Engineer: The target is a GIY-YIG nuclease family protein from a Dehalococcoidia bacterium, with this sequence: MAINKPWLRFTRENVEKAPDCQGIYEICSLTPEGKRLWRLGKVHNLRQRLITRLTDPPPPENCYFRYFEAGLSHDIDVLAGALFDSYTRPAREAWEEENKP

The starting binder is this nanobody: QVQLVESGGGSVQPGGSLRLSCVVSGYTSSVNLVGWFRQVPGKGLEWVSGISRRRGKTYYADSVKGRFTISQDNAKNTVYLQMNSLKPEDTAMYYCAAFILDPRDSELSIYWGKGTQVTVSS

Predicted complex (target, then binder):
Amino acid sequence: MAINKPWLRFTRENVEKAPDCQGIYEICSLTPEGKRLWRLGKVHNLRQRLITRLTDPPPPENCYFRYFEAGLSHDIDVLAGALFDSYTRPAREAWEEENKP
Amino acid sequence: QVQLVESGGGSVQPGGSLRLSCVVSGYTSSVNLVGWFRQVPGKGLEWVSGISRRRGKTYYADSVKGRFTISQDNAKNTVYLQMNSLKPEDTAMYYCAAFILDPRDSELSIYWGKGTQVTVSS
Repeated sequence: MAINKPWLRFTRENVEKAPDCQGIYEICSLTPEGKRLWRLGKVHNLRQRLITRLTDPPPPENCYFRYFEAGLSHDIDVLAGALFDSYTRPAREAWEEENKP
Repeated sequence: QVQLVESGGGSVQPGGSLRLSCVVSGYTSSVNLVGWFRQVPGKGLEWVSGISRRRGKTYYADSVKGRFTISQDNAKNTVYLQMNSLKPEDTAMYYCAAFILDPRDSELSIYWGKGTQVTVSS
């Protein structure tokens, strides 16, 4: 499931406005060819994780991000499903299979 | 960090064949999946094919099933896309991408190659 929110410039000023709560996020690089997704995550603290992503590893140039503040109903399956459903379901199935015990 | 370099693109006539290569370097043992995407100028990315690293399971978009074959040589950290029965609509810039899941952080990282051009025209 993709985040249905406007993209924000990936800067410290914008990242520090993110809530101190759990959620999901996306970071992309905007290239002349279009958006290239770089990171997608489910985290317990949106602000803390997004601050970390500003420097480690250094993001690609011209980055944007967005997030969804999540209640208890969101988990890793939602993150993986949204990513792989936006590209293809077979890639989601491969990811799920690789991460089974 | 992971780096990907594509090669093998070129020009062919309809019905022809090409073999693309994607050499993956860096944190190669952390890579869960390698995929091929393609893009026509002015359009979005289209997923083409993928292969899981450990199990070698293969995946294909409906538009390429039966014509394209993905494979890997783990000794060379290389993923191949054999493209047969090529059509003009297969014309695109082809990119490989590596997917890494960090289970401790519930994060997915994606690394992209720079692309290799495939042109199918009479």

How does it sit?

Analyst: All structures and outcomes here are computed predictions, untested by experiment. Numbering runs sequentially along each chain, without an antibody scheme. The binder's CDR3 lies along a target strand, with Ser106, Leu108 and Ile110 pairing backbones with target Lys42, Leu40 and Trp38. Its CDR2 meets the target's acidic, helical Glu97 and Glu98, while its framework touches target Arg36 and Pro90. This design is our first reference, the running best.

Engineer: The first round makes the binder replacements Arg55→Lys in CDR2, and Ser109→Trp and Ile110→Tyr in CDR3. The old residues salt-bridge target Glu97, hydrogen-bond target Arg39 and touch target Leu37, respectively. How does the variant bind?

Analyst: More weakly than the reference, by prediction. Tyr110 adds packing on target Trp38 and Leu40, but the salt bridge and side-chain hydrogen bond disappear. Extra bulk may not repay those polar losses.

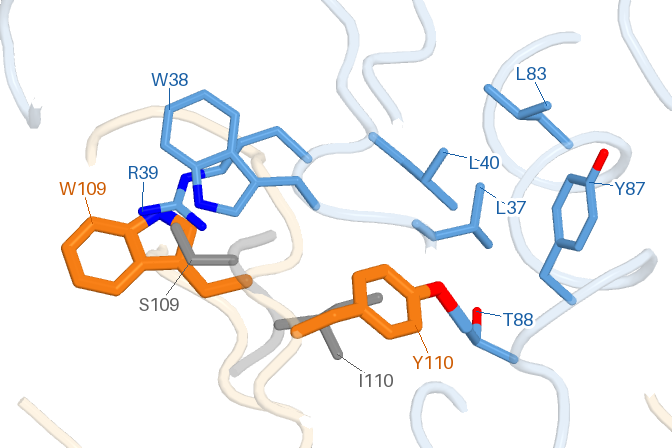
Binder Ile110→Tyr and Ser109→Trp near target Leu37, Trp38, Arg39 and Leu40, with old side chains gray, new ones orange and target residues blue. Throughout, dashed lines are the polar contacts of just the one model drawn; the text follows the consensus of the predictions, so the two can differ.

Engineer: Next are Ser52→Gly and Glu107→His. Binder Ser52 hydrogen-bonds target Glu98, while Glu107 bonds to target Tyr25 and salt-bridges target Arg53. Is the pair likely to strengthen binding?

Analyst: No, it probably weakens it greatly, and no reliable pose emerges. Glycine has no hydroxyl and histidine no negative charge, so either could be responsible.

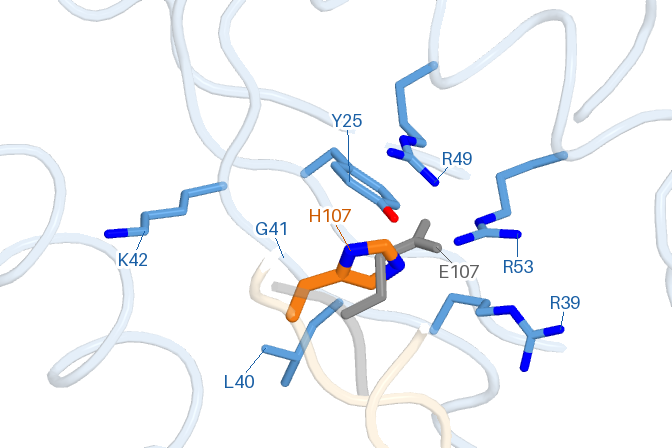
Binder Glu107→His near target Tyr25, Arg39, Arg49 and Arg53.

Engineer: Are Asn32→His, Arg53→Val and Ser106→Ala a predicted improvement? Binder Asn32 and Arg53 only graze target Glu98, and Ser106 pairs with target Lys42.

Analyst: No, roughly equal, so the reference stays. His32 hydrogen-bonds target Glu98, Val53 makes no lasting contact, and Ala106 keeps the backbone pairing while touching target Trp95. The serine hydroxyl seems dispensable.

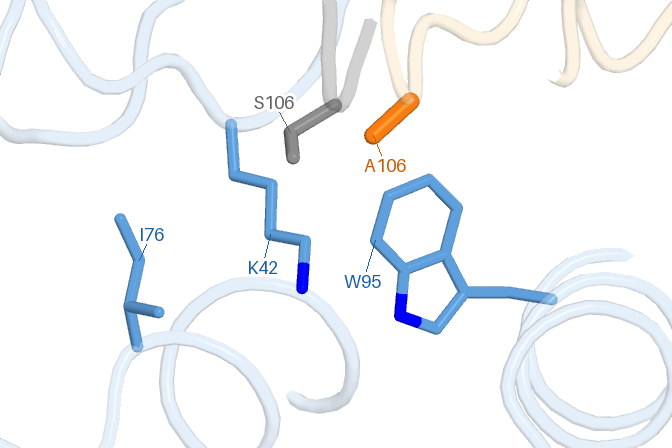
Binder Ser106→Ala near target Lys42, Ile76 and Trp95.

Engineer: Any binding penalty from Arg53→Val, Glu107→Asp and Ser109→Pro? These alter the binder's light touch on target Glu98 and its bonds to target Tyr25, Arg53 and Arg39.

Analyst: Yes, a large predicted penalty, with no dependable pose. Val53 is tolerated in the previous round, so suspicion falls on CDR3: aspartate has less reach, and proline could distort the paired strand.

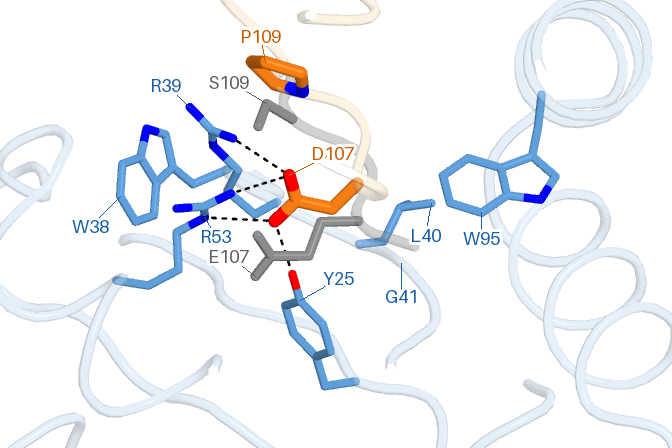
Binder Glu107→Asp and Ser109→Pro near target Tyr25, Arg39 and Arg53.

Engineer: Where does Leu101→Phe stand? This CDR3 leucine rests on the target's helical Trp95.

Analyst: Ahead of the reference in predicted binding, so it is carried forward. Phe101 keeps target Trp95 and reaches Asn99, although binder Leu33 leaves target Ala91. A broad aromatic ring probably suits the tryptophan surface better.

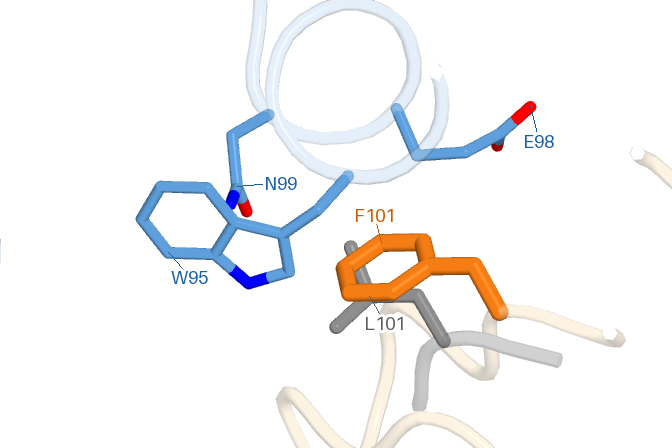
Binder Leu101→Phe near target Trp95, Glu98 and Asn99.

Engineer: Now come Arg55→Tyr, Tyr59→Met and Ile110→Trp. Binder Arg55 salt-bridges target Glu97, Tyr59 lies on target Pro90 and Glu93, and Ile110 touches target Leu37. How does this variant bind?

Analyst: Far more weakly than the reference, the prediction says. With no trustworthy pose, the lost charge, the lost ring and possible crowding at 110 cannot be separated.

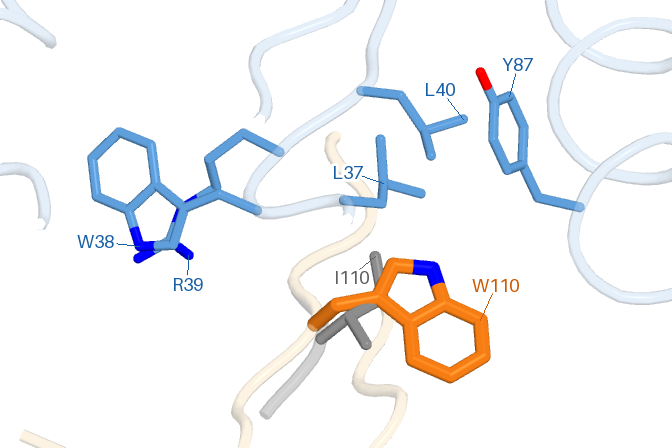
Binder Ile110→Trp near target Leu37, Trp38, Leu40 and Tyr87.

Engineer: Is Ser109→Tyr alone likely to strengthen binding? The serine hydrogen-bonds target Arg39.

Analyst: No, it probably weakens it. Tyr109 still touches target Arg39 but bonds to target Arg53 instead, and binder Glu107 shifts from target Arg39 toward Arg49. A small hydroxyl residue seems to fit this arginine cluster better than a ring.

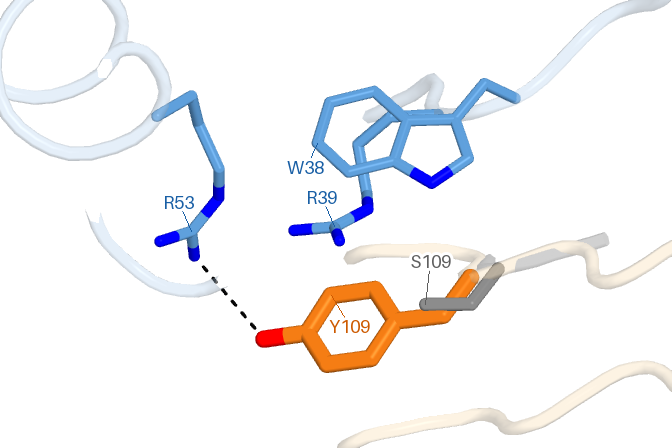
Binder Ser109→Tyr near target Trp38, Arg39 and Arg53.

Engineer: Are Ser106→Glu and Ser109→Thr a predicted improvement? The serines contact target Lys42 and Arg39, respectively.

Analyst: Yes, and this becomes the reference. Glu106 keeps the backbone pairing and adds a salt bridge to target Lys42, despite the like-charged target Asp77 nearby. Thr109 preserves the bond to target Arg39, and its branched shape generally favors strands. Either or both may help.

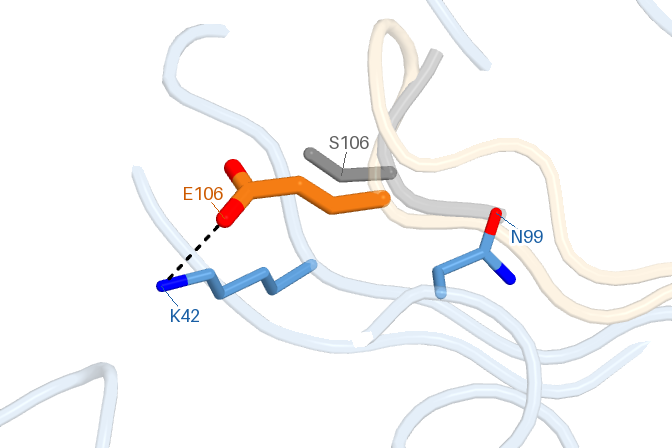
Binder Ser106→Glu near target Lys42 and Asn99.

Engineer: Any penalty from Pro103→Phe with Thr109→Tyr? Binder Pro103, in CDR3, has no consistent contact, and Thr109 bonds to target Arg39.

Analyst: Yes, a heavy one is predicted. Phe103 reaches target Trp95, Glu98 and Asn99, but binder Ser52 and Arg54 lose hydrogen bonds to Glu98, as Tyr109 does to target Arg39. Tyrosine there already hurts alone, and the phenylalanine may also disturb CDR2.

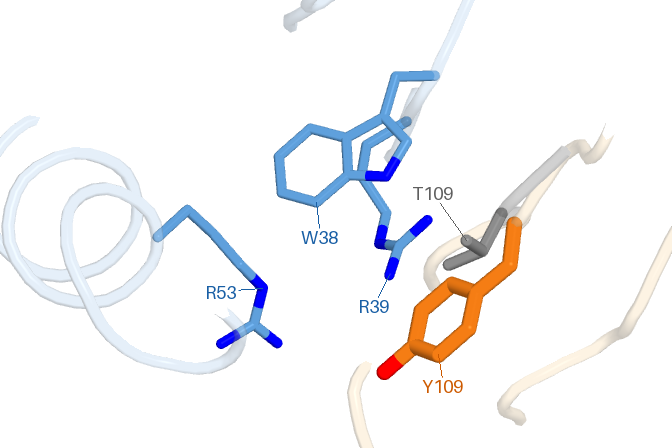
Binder Thr109→Tyr near target Trp38, Arg39 and Arg53.

Engineer: Where do Arg55→Gly and Leu108→Met leave us? Binder Arg55 contacts target Glu97 and Glu98, and Leu108 pairs with and leans on target Leu40.

Analyst: Level with the reference in predicted binding, so neither is kept. Gly55 loses its contacts, while Met108 holds target Leu40 and extends to Ala91 and Arg92. Perhaps the effects cancel, or perhaps neither matters much.

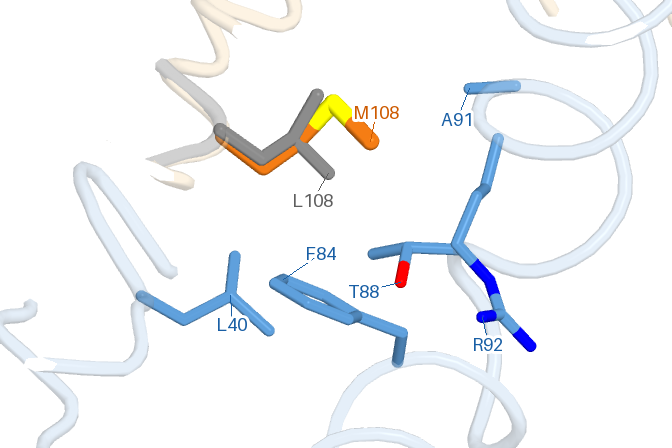
Binder Leu108→Met near target Leu40, Phe84, Ala91 and Arg92.

Engineer: Take Arg54→Lys, Leu108→His and Ile110→Met. Binder Arg54 hydrogen-bonds target Glu98, while Leu108 and Ile110 lie against target Leu40 and Leu37. How does that bind?

Analyst: Much more weakly than the reference, as modelled. The strand pairing survives, Lys54 still contacts target Glu98, and His108 adds target Phe84, so the contacts hardly explain the drop. A polar histidine among hydrophobic neighbors is one possibility.

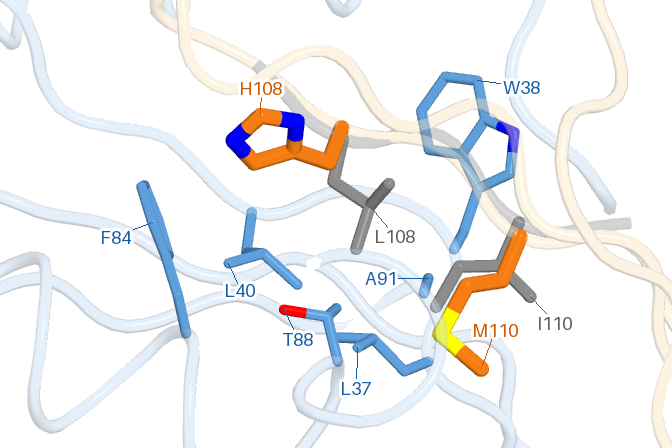
Binder Leu108→His and Ile110→Met near target Leu37, Trp38, Leu40 and Phe84.

Engineer: Are Phe99→Tyr, Pro103→Gln and Glu107→Asp likely to strengthen binding? Binder Phe99 covers target Thr88 and Ala91, Pro103 has no regular partner, and Glu107 engages target Tyr25, Arg39 and Arg53.

Analyst: No, they probably weaken it. Tyr99 packs as before, and Gln103 bonds to the backbone of target Glu98, which binder Ser52 releases. Asp107 trades target Arg39 for Arg49 and packs less, suggesting that length matters as well as charge.

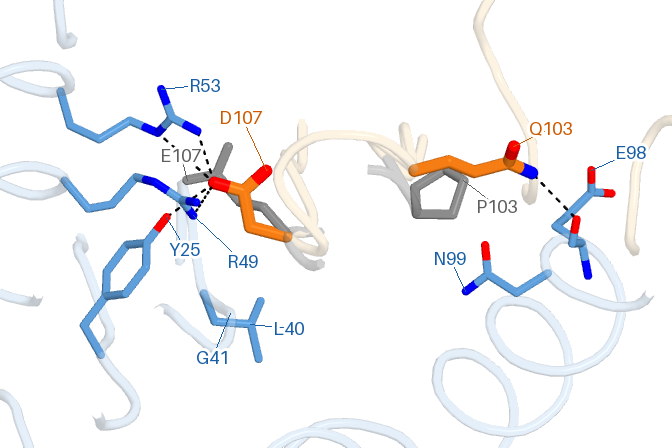
Binder Glu107→Asp and Pro103→Gln near target Tyr25, Arg49, Arg53 and Glu98.

Engineer: Is Lys57→Arg a predicted improvement? This CDR2 lysine salt-bridges target Glu97.

Analyst: No, roughly equal, and the reference stands. Arg57 only brushes target Glu97, so that salt bridge appears to contribute little.

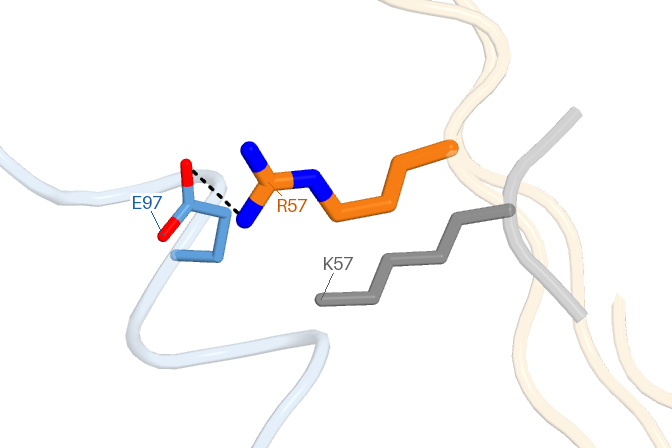
Binder Lys57→Arg near target Glu97.

Engineer: Any penalty from Pro103→Tyr alone? The proline still has no stable target contact.

Analyst: None predicted, and no bonus either, so it is dropped. Tyr103 lies on target Trp95 and Asn99, while binder Asp105 loses a salt bridge to target Arg49. Since a ring is tolerated here, Tyr109 looks the likelier problem in the earlier round with Phe103.

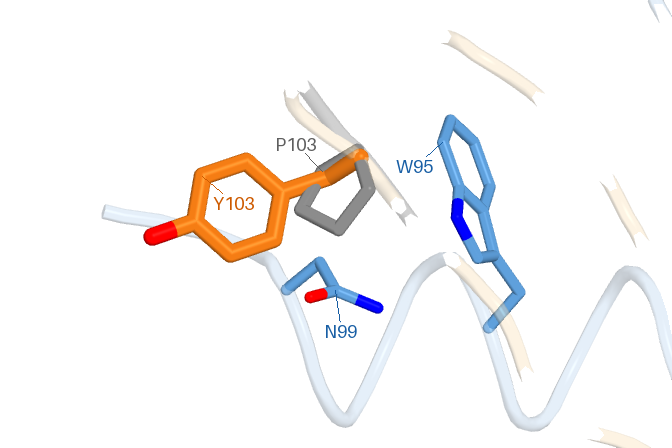
Binder Pro103→Tyr near target Trp95 and Asn99.

Engineer: Where do Gly56→Asp, Phe101→Ile and Glu107→Asp stand? Binder Gly56 has no persistent contact, Phe101 rests on target Trp95, and Glu107 meets target Tyr25, Arg39 and Arg53.

Analyst: Behind the reference in predicted binding. Asp56 finds no partner, Ile101 still touches target Trp95, and Asp107 again swaps target Arg39 for Arg49. Losing the ring and shortening the acid are both plausible costs.

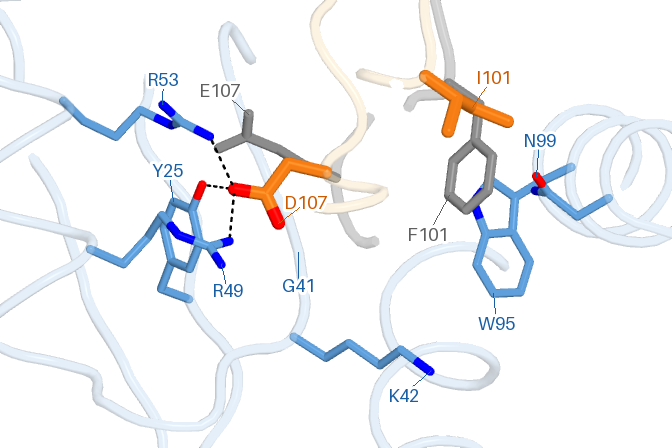
Binder Glu107→Asp and Phe101→Ile near target Tyr25, Arg49, Arg53 and Trp95.

Engineer: Consider Leu33→Tyr, Asp105→Gly and Ile110→Val. Binder Leu33, in CDR1, touches target Ala94, Asp105 salt-bridges target Arg49 and Arg53, and Ile110 touches target Leu37. How does this bind?

Analyst: More tightly than the reference, by prediction, so all three carry forward. Tyr33 spreads across target Pro90, Ala91 and Ala94, whose compact side chains probably accommodate a ring. Gly105 gives up the salt bridges but bonds through its backbone to target Arg92, and binder Glu107 moves from target Arg39 to Arg49. Val110 keeps isoleucine's contacts. No replacement can take sole credit.

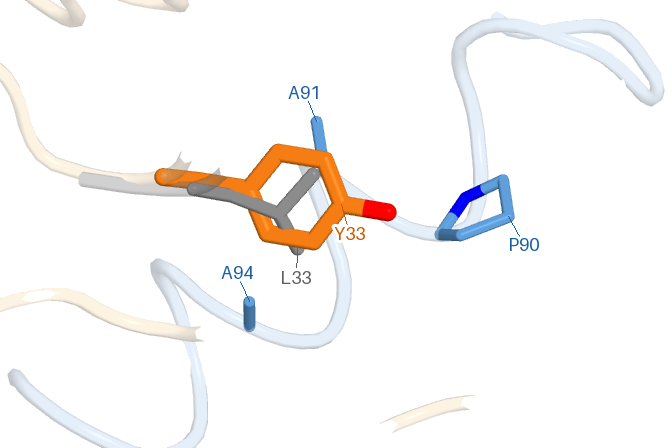
Binder Leu33→Tyr near target Pro90, Ala91 and Ala94.

Engineer: Are Arg55→Lys and Glu106→Asp likely to strengthen binding? Binder Arg55 salt-bridges target Glu97 and touches Glu98. Glu106 pairs with target Lys42, now without a salt bridge.

Analyst: No, probably neutral, so the reference stays. Lys55 keeps its hydrogen bonds but loses the salt bridge, while Asp106 forms one with target Lys42. The changes may offset each other.

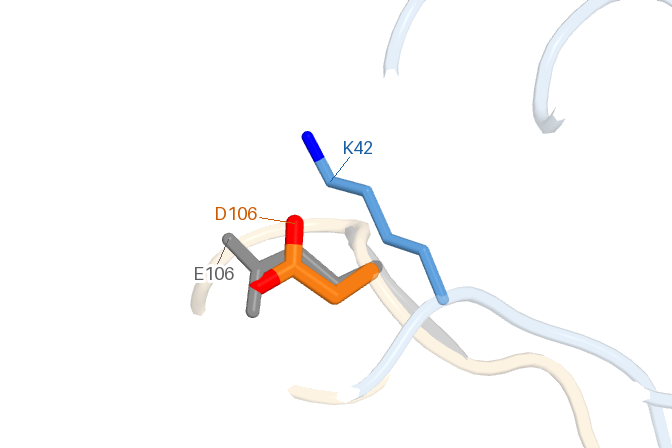
Binder Glu106→Asp near target Lys42.

Engineer: Which design is best overall?

Analyst: The one carrying Leu33→Tyr, Leu101→Phe, Asp105→Gly, Ser106→Glu, Ser109→Thr and Ile110→Val. It has a confidently modelled interface and is predicted to bind far better than the start. Its sequence is: QVQLVESGGGSVQPGGSLRLSCVVSGYTSSVNYVGWFRQVPGKGLEWVSGISRRRGKTYYADSVKGRFTISQDNAKNTVYLQMNSLKPEDTAMYYCAAFIFDPRGEELTVYWGKGTQVTVSS

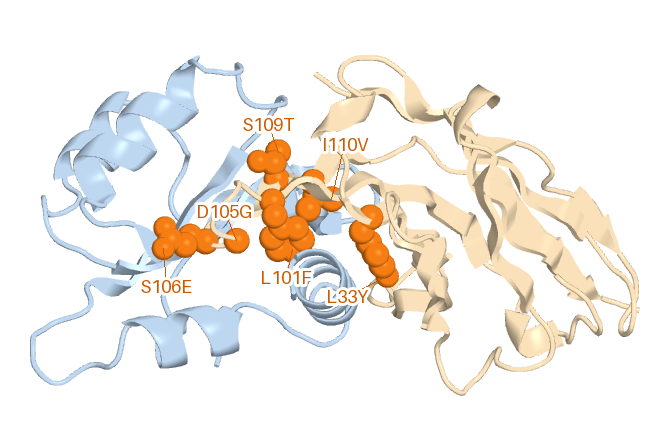
The final complex, with the target pale blue, the binder pale orange and side chains that differ from the start shown as orange spheres.

Engineer: What does this target want from a binder?

Analyst: The predictions favor a CDR3 that pairs with the target strand from Trp38 to Lys42. Along the binder, that means an acid at 106, glutamate at 107 for target Tyr25 and the nearby arginines, a hydrophobic residue at 108, a small hydroxyl residue at 109, and valine or isoleucine at 110.

Against the target helix, they favor phenylalanine at binder position 101 and, less certainly, tyrosine at 33. The best design also keeps binder Ser52 and Arg54 on target Glu98, and its framework on target Arg36. Binder positions 55, 57 and 103 look more forgiving.

The clearest thing to avoid is a bulky ring at 109. Proline there, aspartate or histidine at 107, histidine at 108 and aromatics at 110 also accompany weaker predicted binding, though always alongside other replacements.